# Antibody Fv mutations against a FeoC-like transcriptional regulator

The target is a FeoC-like transcriptional regulator from Chromatiaceae.

Target sequence (residues unprefixed): MLADVRAYLRERPLASLQDIALHLKVPPEVAQELCAVWVRKGRAERIDCASGCANCQLCQGPPAELYRWRD

Starting Fv (heavy chain H: and light chain L:, each numbered sequentially): VH: EVQLVESGGGLVQPGGSLRLSCAASGFTIIQYDMHWVRQAPGKGLEWVAYIIIRISYTSYADSVKGRFTISADTSKNTAYLQMNSLRAEDTAVYYCARDASDRTPNGGDRYYDYFAYWGQGTLVTVSS VL: DIQMTQSPSSLSASVGDRVTITCRASQSIGTNLAWYQQKPGKAPKLLIYSASSLQSGVPSRFSGSRSGTDFTLTISSLQPEDFATYYCQQLWDEPYTFGQGTKVEIK

Here is the predicted structure of the unmutated complex.
């Protein structure tokens, strides 16, 4: 599961929490915990568009919790 | 006060089994990653396994894969290491350690892994 | 697996000396490295996390630095309580490997 998150994020510039959860076939809460591991290690970035980010050029769709790989 | 107390060590013959316990107090283990680290007599530290309790994710060092199983019982606030098919090279002091920072503002915000809390260890001796 | 190579394996030093211990990673690990101190019969104690951040309650004579895959623990003025074995650990990828240790002894 943890390596699957890394592979999924490395294959694309950006992914929503919902898309990650669907890919892993787990509840969004489980996907969020797995993503948090990579964020905690500084290897992924969490982008929270639900709070109305002033500089979030990445937040062009509905409010979402987004992730991207930092490497 | 955060405390970790290992137990269940002892003398066991090769091929035998043993279950170690890591009883936690001062925090709720479901909120943290728990690790086992071992140290053979006179040797260095070797990472063994860890668990992300909330999602039941586990990972193991190659030297113990297929023989050891890490688990947790949140109702007892305790992590476990089930050790099967024990070998002489498994002889060590086994430590449990807590990973991942407490996300409360008063504990500082630590977003990188590190083991700030360790138990005192329990000795496992595998000898014929 | 990421190998962590510590040097030296041991050293002898006097109180007041500047002590430097090096840990080299076999690949990039960013800053995901911790330093621990261990005294005989005791559990390891965290000194440095994230390569250079000093753990709460650890004396300021301890410092950590990074140059590429080379990581350094420095004790600026060795004290009697600093005679111990020191370990680095990478926390970049599983398995979370330790260096083999550096024993610091009194001269």
């Amino acid at each position: 599961m943890l390596a699957d998150v890394r592979a999924y994020l490395r294959e694309r510039p950006l992914a929503s929490l919902q898309d990650i959860a669907l890919h892993l076939k787990v509840p969004p809460e489980v996907a969020q915990e797995l993503c948090a591991v990579w964020v905690r290690k500084g290897r992924a970035e969490r982008i929270d568009c639900a709070s109305g980010c002033a500089n979030c050029q990445l937040c062009q769709g509905p409010p979402a919790e987004l992730y991207r790989w930092r490497d | 006060e955060v405390q970790l107390v290992e137990s269940g060590g002892g003398l066991v013959q090769p091929g035998g089994s043993l279950r170690l316990s890591c009883a936690a107090s001062g925090f709720t283990i479901i909120q943290y990653d728990m690790h086992w680290v071992r140290q053979a007599p006179g040797k260095g530290l070797e990472w063994v396994a860890y668990i992300i309790i909330r999602i039941s994710y586990t990972s193991y060092a190659d030297s113990v894969k297929g023989r050891f199983t890490i688990s947790a019982d949140t109702s007892k606030n305790t992590a476990y290491l089930q050790m099967n098919s024990l070998r002489a090279e498994d002889t060590a002091v086994y430590y449990c350690a807590r990973d991942a920072s407490d996300r409360t503002p008063n504990g500082g915000d630590r977003y990188y892994d590190y083991f700030a809390y360790w138990g005192q260890g329990t000795l496992v001796t595998v000898s014929s | 697996d990421i190998q962590m190579t510590q040097s030296p394996s041991s050293l002898s030093a006097s109180v007041g000396d500047r002590v430097t211990i090096t840990c080299r990673a076999s690949q990039s690990i960013g800053t995901n490295l911790a330093w621990y101190q261990q005294k005989p019969g005791k559990a390891p104690k965290l000194l440095i996390y994230s390569a250079s951040s000093l753990q709460s309650g650890v004396p300021s004579r301890f410092s950590g630095s990074r140059s590429g895959t080379d990581f350094t623990l420095t004790i600026s003025s060795l004290q009697p309580e600093d005679f111990a074995t020191y370990y680095c650990q990478q926390l970049w990828d599983e398995p979370y490997t330790f260096g083999q240790g550096t024993k610091v002894e009194i001269k």

All structures and outcomes below are predictions from a model, and none has been checked by experiment.

## 1. H:D33A, H:I55R, H:Y112W and L:W92Q

These mutations are predicted to impair binding severely relative to the parent, the best design so far, which remains the starting Fv. In the parent, H:D33 in CDR-H1 forms a salt bridge with target R40, and H:I55 in CDR-H2 rests against V30, E33 and L34 in a target helix. H:Y112 in CDR-H3 lies against K41, while L:W92 in CDR-L3 covers R43 and hydrogen-bonds to it through the backbone. The mutant cannot be placed reliably. Lost charge pairing and an arginine at a largely nonpolar patch are plausible causes.

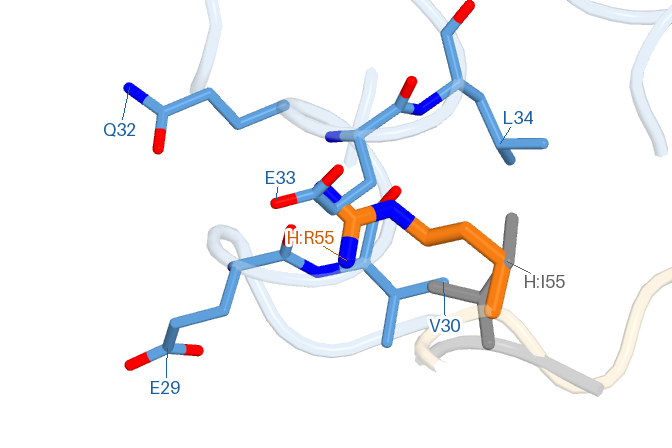
H:I55R near target V30, E33 and L34, with the mutant overlaid on the parent's pose (old side chain gray, new orange, target residues blue). Throughout, dashed lines are the polar contacts of just the one model drawn; the text counts only contacts that most of the models share.

## 2. H:R103K, H:Y111L, H:Y112H and H:D113E

This CDR-H3 mutant comes out behind in the prediction. H:E113 preserves the aspartate's salt bridges to R40 and K41 and also leans against K41. However, H:H112 gives up the tyrosine's packing against K41 and only grazes R40. Position H:111 stays marginal, and H:103 makes no stable contact. The smaller ring at H:112 may be costly, although its effect is not isolated.

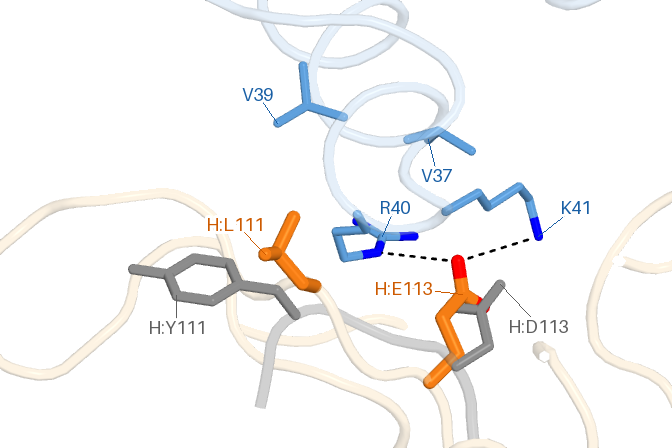
H:Y111L and H:D113E with target V37, V39, R40 and K41.

## 3. H:D33L, H:R54Y, H:I55L and H:Y111S

The modelled interaction gets much weaker with these mutations. No dependable pose emerges, so the new contacts are unknown. Leucine at H:33 cannot form a salt bridge with R40, nor can tyrosine at H:54 in CDR-H2 form one with E33. These losses seem likelier causes than shortening the peripheral H:Y111, though H:I55L may also fit the V30 and L34 patch poorly.

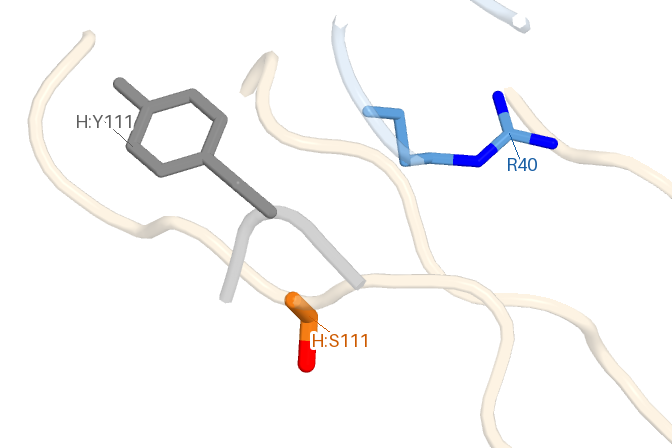
H:Y111S near target R40, with the mutant overlaid on the parent's pose.

## 4. H:R54K, H:A100G, H:N106Y and H:Y111Q

Together, these mutations are predicted to improve binding, and the mutant becomes the parent. H:K54 keeps the arginine's packing and salt bridge with E33. In CDR-H3, H:Y106 reaches R46 on a target strand, where the asparagine had no lasting contact. H:G100 loses a faint contact with R40, and H:Q111 only brushes that residue. Aromatic rings pair well with arginine, so H:Y106 is a plausible contributor, but the gain belongs to the whole set.

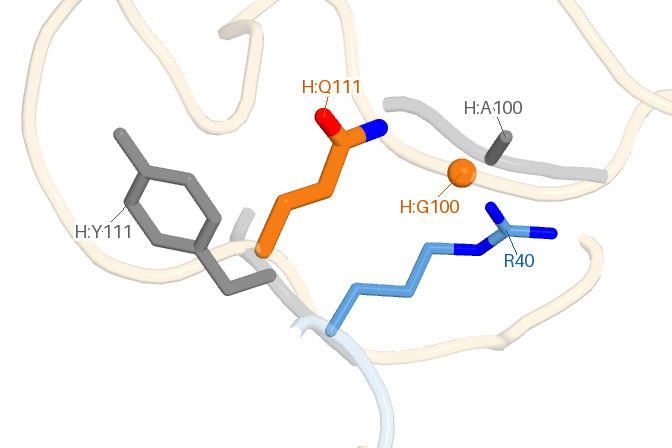
H:Y111Q and H:A100G with target R40.

## 5. H:K54F, H:Y112K, H:D113F and L:L91G

This combination is predicted to diminish binding sharply and yields no credible pose. The phenylalanines remove the charges that pair H:K54 with E33 and H:D113 with R40 and K41. H:Y112K adds a positive charge near the same basic residues, so electrostatics probably contributes. Glycine could also loosen CDR-L3, where the L:L91 backbone hydrogen-bonds to K41.

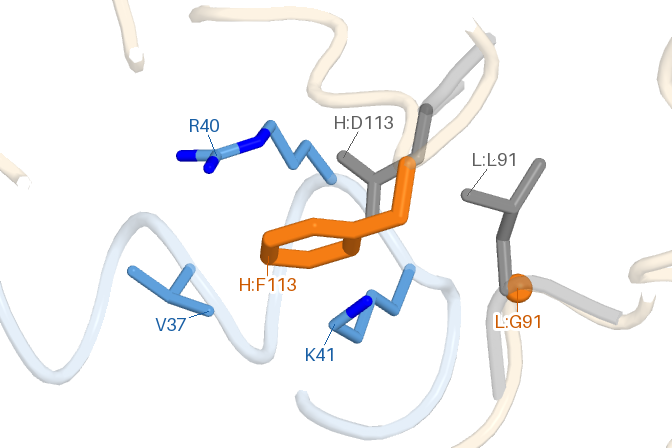
H:D113F and L:L91G near target V37, R40 and K41, with the mutant overlaid on the parent's pose.

## 6. H:G108Y and H:R110P

The modelled interaction gets stronger with this CDR-H3 pair, which is carried forward into the new parent. H:Y108 lies against K41 and G42, whereas the glycine made no stable contact. H:P110 gives up the arginine's contact with G42, and the unchanged H:Y112 now packs against R40. The added ring may bury more surface, while proline may stiffen the loop and removes a positive charge near a basic region. Their contributions are not separated.

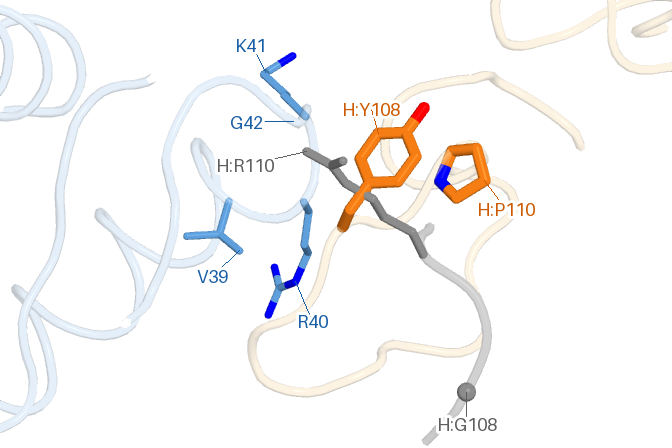
H:G108Y and H:R110P near target V39, R40, K41 and G42, with the previous binder overlaid on the new pose.

## 7. H:G107Y and L:T31K

These mutations are predicted to impair binding. H:G107 skims V39 and R40, but the tyrosine finds no lasting contact, and L:31 in CDR-L1 has none before or after. The contacts explain little here, although CDR-H3 may need the flexibility of glycine.

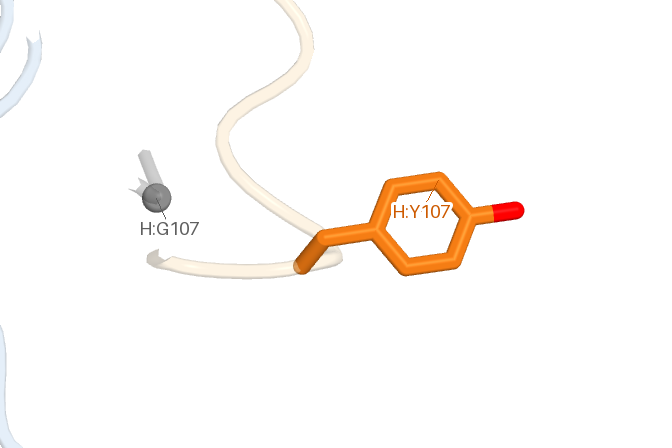
H:G107Y, with the parent overlaid on the new pose and no target residue close enough to draw.

## 8. H:I55Y and L:E94F

The mutant falls far behind in the prediction and cannot be positioned with confidence. Tyrosine may be too bulky for the space that H:I55 fills against V30, E33 and L34. L:E94 in CDR-L3 only grazes target L2, but its replacement removes a negative charge and could also matter.

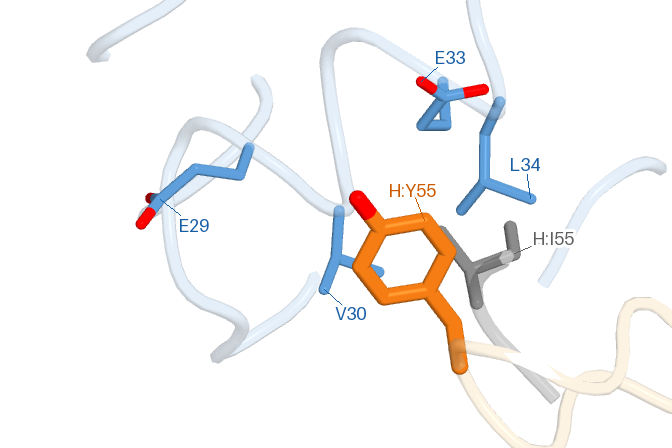
H:I55Y with target E29, V30, E33 and L34.

## 9. H:Y112E and L:N32F

Predicted binding is greatly diminished by this pair. H:E112 loses the tyrosine's packing against V37 and R40. In CDR-L1, L:F32 settles against G42 and R43 but cannot reproduce the asparagine's hydrogen bond to the K41 backbone. The salt bridges from H:D113 to K41 and from L:D93 to R43 also disappear. The new packing appears to be a poor exchange for these interactions.

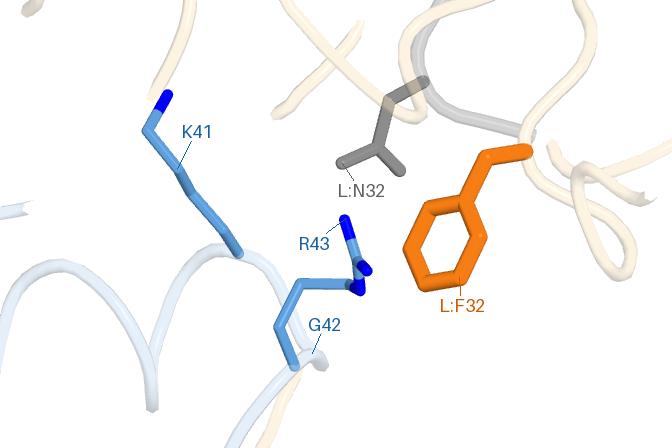
L:N32F with target K41, G42 and R43.

## 10. H:S101V, H:G107Y, H:Y112D and H:A116D

The modelled interaction gets weaker with these heavy-chain mutations. None of the new residues makes a stable target contact, and only H:Y112 had a firm one before, against V37 and R40. H:Y108 moves from K41 and G42 to A36, and H:D113 stops packing against K41. Gains elsewhere, H:Y57 against target L34 and a backbone hydrogen bond between H:Q111 and R40, do not compensate. As with glutamate, an acid at H:112 seems unable to replace the ring, despite the basic residues nearby.

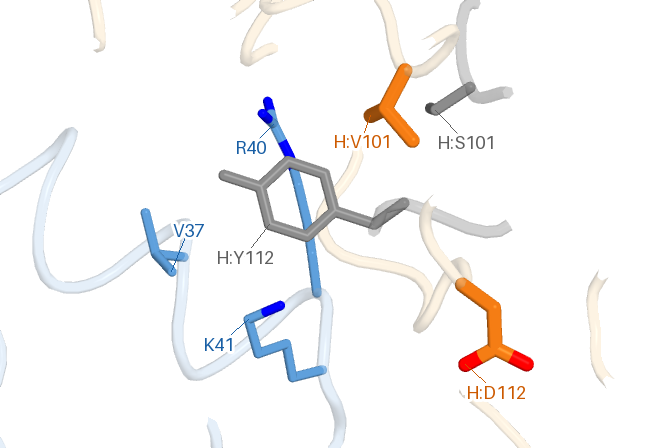
H:Y112D and H:S101V with target V37, R40 and K41.

## 11. H:Y108G and L:L91S

This pair comes out behind in the prediction. H:G108 only brushes V39, leaving the tyrosine's packing against K41 and G42 unreplaced, and H:D113 no longer lies against K41. L:S91 retains the hydrogen bond to K41, which uses the binder's backbone. The missing ring is therefore the likelier cause.

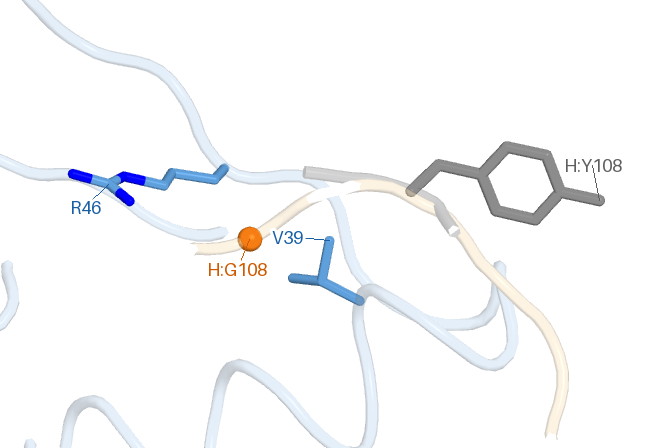
H:Y108G near target V39 and R46, with the parent overlaid on the new pose.

## 12. H:Y106N and H:Y108G

Restoring these starting residues is predicted to diminish binding. Neither holds a target contact, so the packing against R46, K41 and G42 is lost. This supports a joint contribution from the tyrosines without showing which matters more.

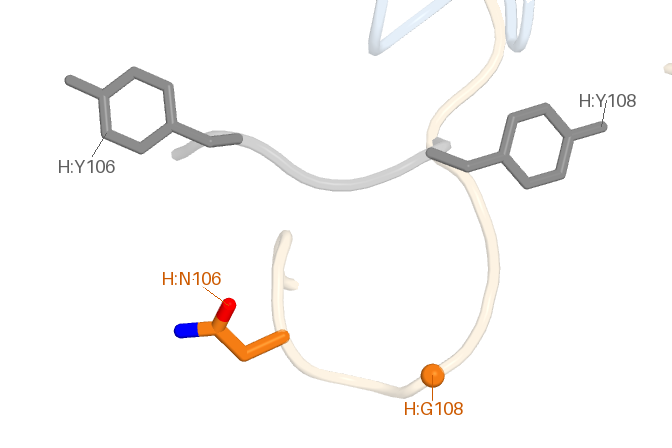
H:Y108G and H:Y106N, with the parent overlaid on the new pose and no target residue near enough to show.

## 13. H:Y106N, H:Y108G, H:Q111Y and L:N32Q

The modelled interaction weakens in this mutant. The contacts of H:Y106 and H:Y108 vanish again. H:Y111, replacing a glutamine with no stable contact, merely skims R40, K41 and G42. L:Q32 preserves the hydrogen bond to the K41 backbone. The binder moves, bringing H:I52 against V37 but separating H:K54 from E33 and H:I55 from V30. A tyrosine at H:111 apparently does not make up for those removed.

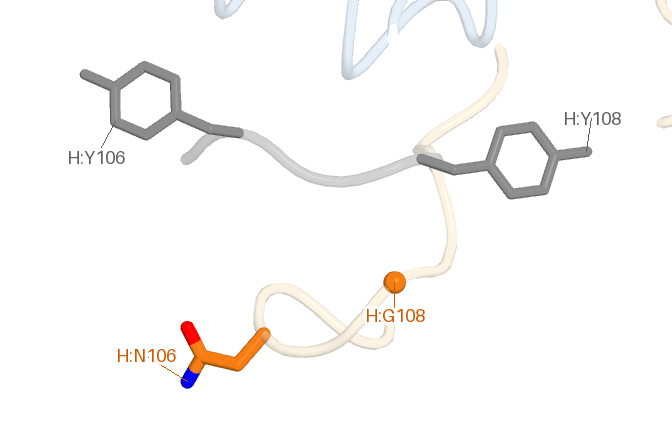
H:Y108G and H:Y106N, with the parent superimposed on the new pose and no target residue within drawing range.

## 14. H:K54R, H:Y106N, H:Y108G and L:N32Q

This set is predicted to impair binding heavily. H:R54 keeps the salt bridge and packing with E33, and L:Q32 still bonds to the K41 backbone. Beyond the lost tyrosine contacts, the binder is displaced, and packing of H:Y112 against R40 and H:D113 against K41 is lost. The drop is larger than for mutant 12, suggesting that these conservative mutations can carry a cost even when their own contacts survive.

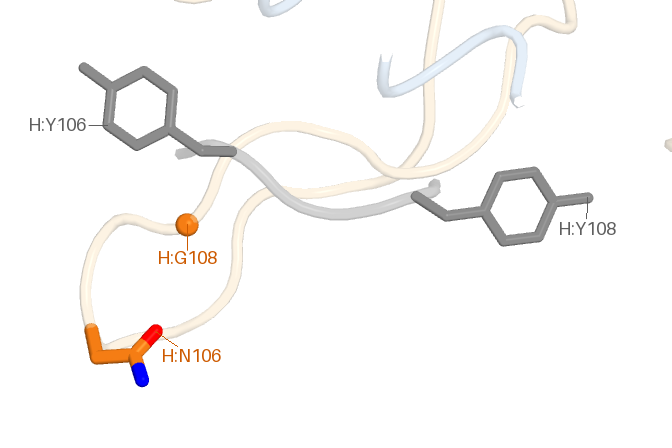
H:Y108G and H:Y106N, with the parent laid over the new pose and no target residue close enough to appear.

## 15. H:Y108D and H:Y112E

These mutations leave the design far behind in the prediction. Neither acid engages the target, so the rings' packing against V37, R40, K41 and G42 is lost. In the altered pose, H:D33 forms a salt bridge with K41 and H:Q111 a backbone hydrogen bond with R40. However, H:I55 leaves V30, H:D113 stops packing against K41, and L:L91 loses its hydrogen bond. This basic surface seems to need shape complementarity as well as opposite charge.

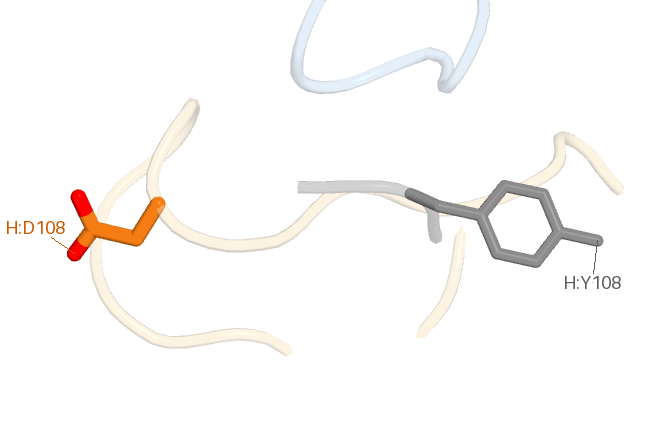
H:Y108D, with the parent overlaid on the new pose and no target residue near enough to draw.

## 16. H:I55V, H:Y106N, H:Y108G and H:D113H

The modelled interaction becomes far weaker with this combination. The Fv adopts a different pose, with the smaller H:V55 against target L34 and V37 instead of V30, E33 and L34. H:H113 touches K41 without the aspartate's salt bridge, and H:106 and H:108 lose their contacts. Changes at the hydrophobic patch and the charge pair probably compound the loss of the tyrosines.

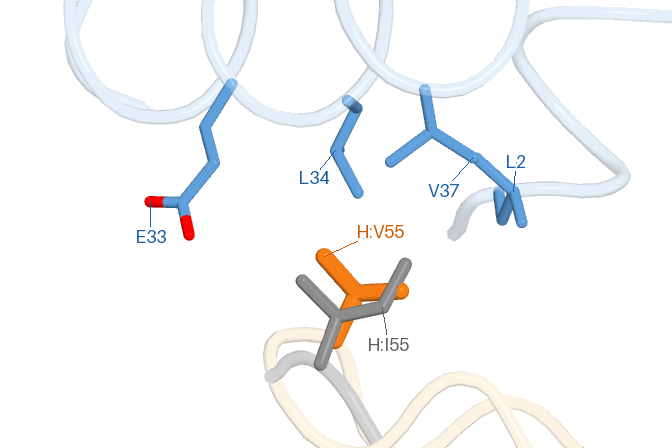
H:I55V with target L2, E33, L34 and V37.

## 17. H:Y57F, H:Y108F, H:Y112V and L:L91I

These mutations are predicted to diminish binding substantially. H:F108 retains contact with K41 and G42, suggesting that this packing needs no hydroxyl. H:F57 in CDR-H2 keeps target L2 but loses M1, and H:V112 keeps R40 but loses V37. The binder shifts, and both L:I91 and L:N32 lose their hydrogen bonds to K41. H:I52 gains V37, but H:I55 leaves V30 and H:D113 stops packing against K41. Several modest changes in shape may together disrupt the fit.

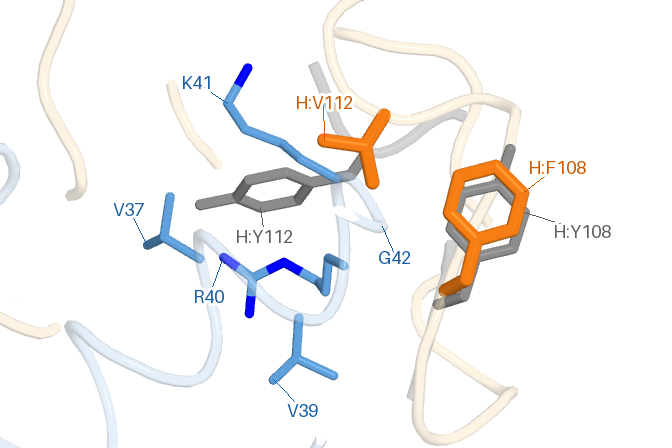
H:Y108F and H:Y112V with target V37, V39, R40, K41 and G42.

## The best design

Mutant 6 is the best overall, combining H:R54K, H:A100G, H:N106Y, H:G108Y, H:R110P and H:Y111Q. It is predicted to bind far better than the starting Fv, with moderate confidence in the modelled interface.

Final Fv: VH: EVQLVESGGGLVQPGGSLRLSCAASGFTIIQYDMHWVRQAPGKGLEWVAYIIIKISYTSYADSVKGRFTISADTSKNTAYLQMNSLRAEDTAVYYCARDGSDRTPYGYDPQYDYFAYWGQGTLVTVSS VL: DIQMTQSPSSLSASVGDRVTITCRASQSIGTNLAWYQQKPGKAPKLLIYSASSLQSGVPSRFSGSRSGTDFTLTISSLQPEDFATYYCQQLWDEPYTFGQGTKVEIK

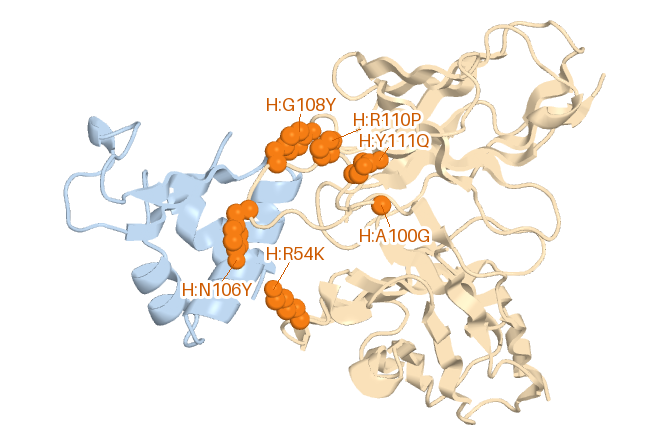
The final complex, with the target pale blue, the binder pale orange and side chains that differ from the start as orange spheres.

## What the predictions favor against this target

The predictions favor a close fit around target R40 to R43. K41 is central, forming a salt bridge with H:D113 and hydrogen bonds with L:N32 and the L:L91 backbone. H:D109 bonds to R40 backbone to backbone, L:W92 covers R43, and L:D93 pairs with R6 and R43. Aromatic side chains are favored at H:106 against R46, H:108 against K41 and G42, and H:112 against V37 and R40. Elsewhere, the preferred residues are a base at H:54 for E33, isoleucine at H:55 for V30 and L34, and tyrosine at H:57 for target M1 and L2.

The predictions disfavor exchanging the CDR-H3 rings for acids or small residues, removing the charge at H:54 or H:113, reshaping H:55, and placing tyrosine at H:107. H:R103 remains near the like-charged R40, a possible liability. Because every mutant combines mutations, these single-position preferences are inferences.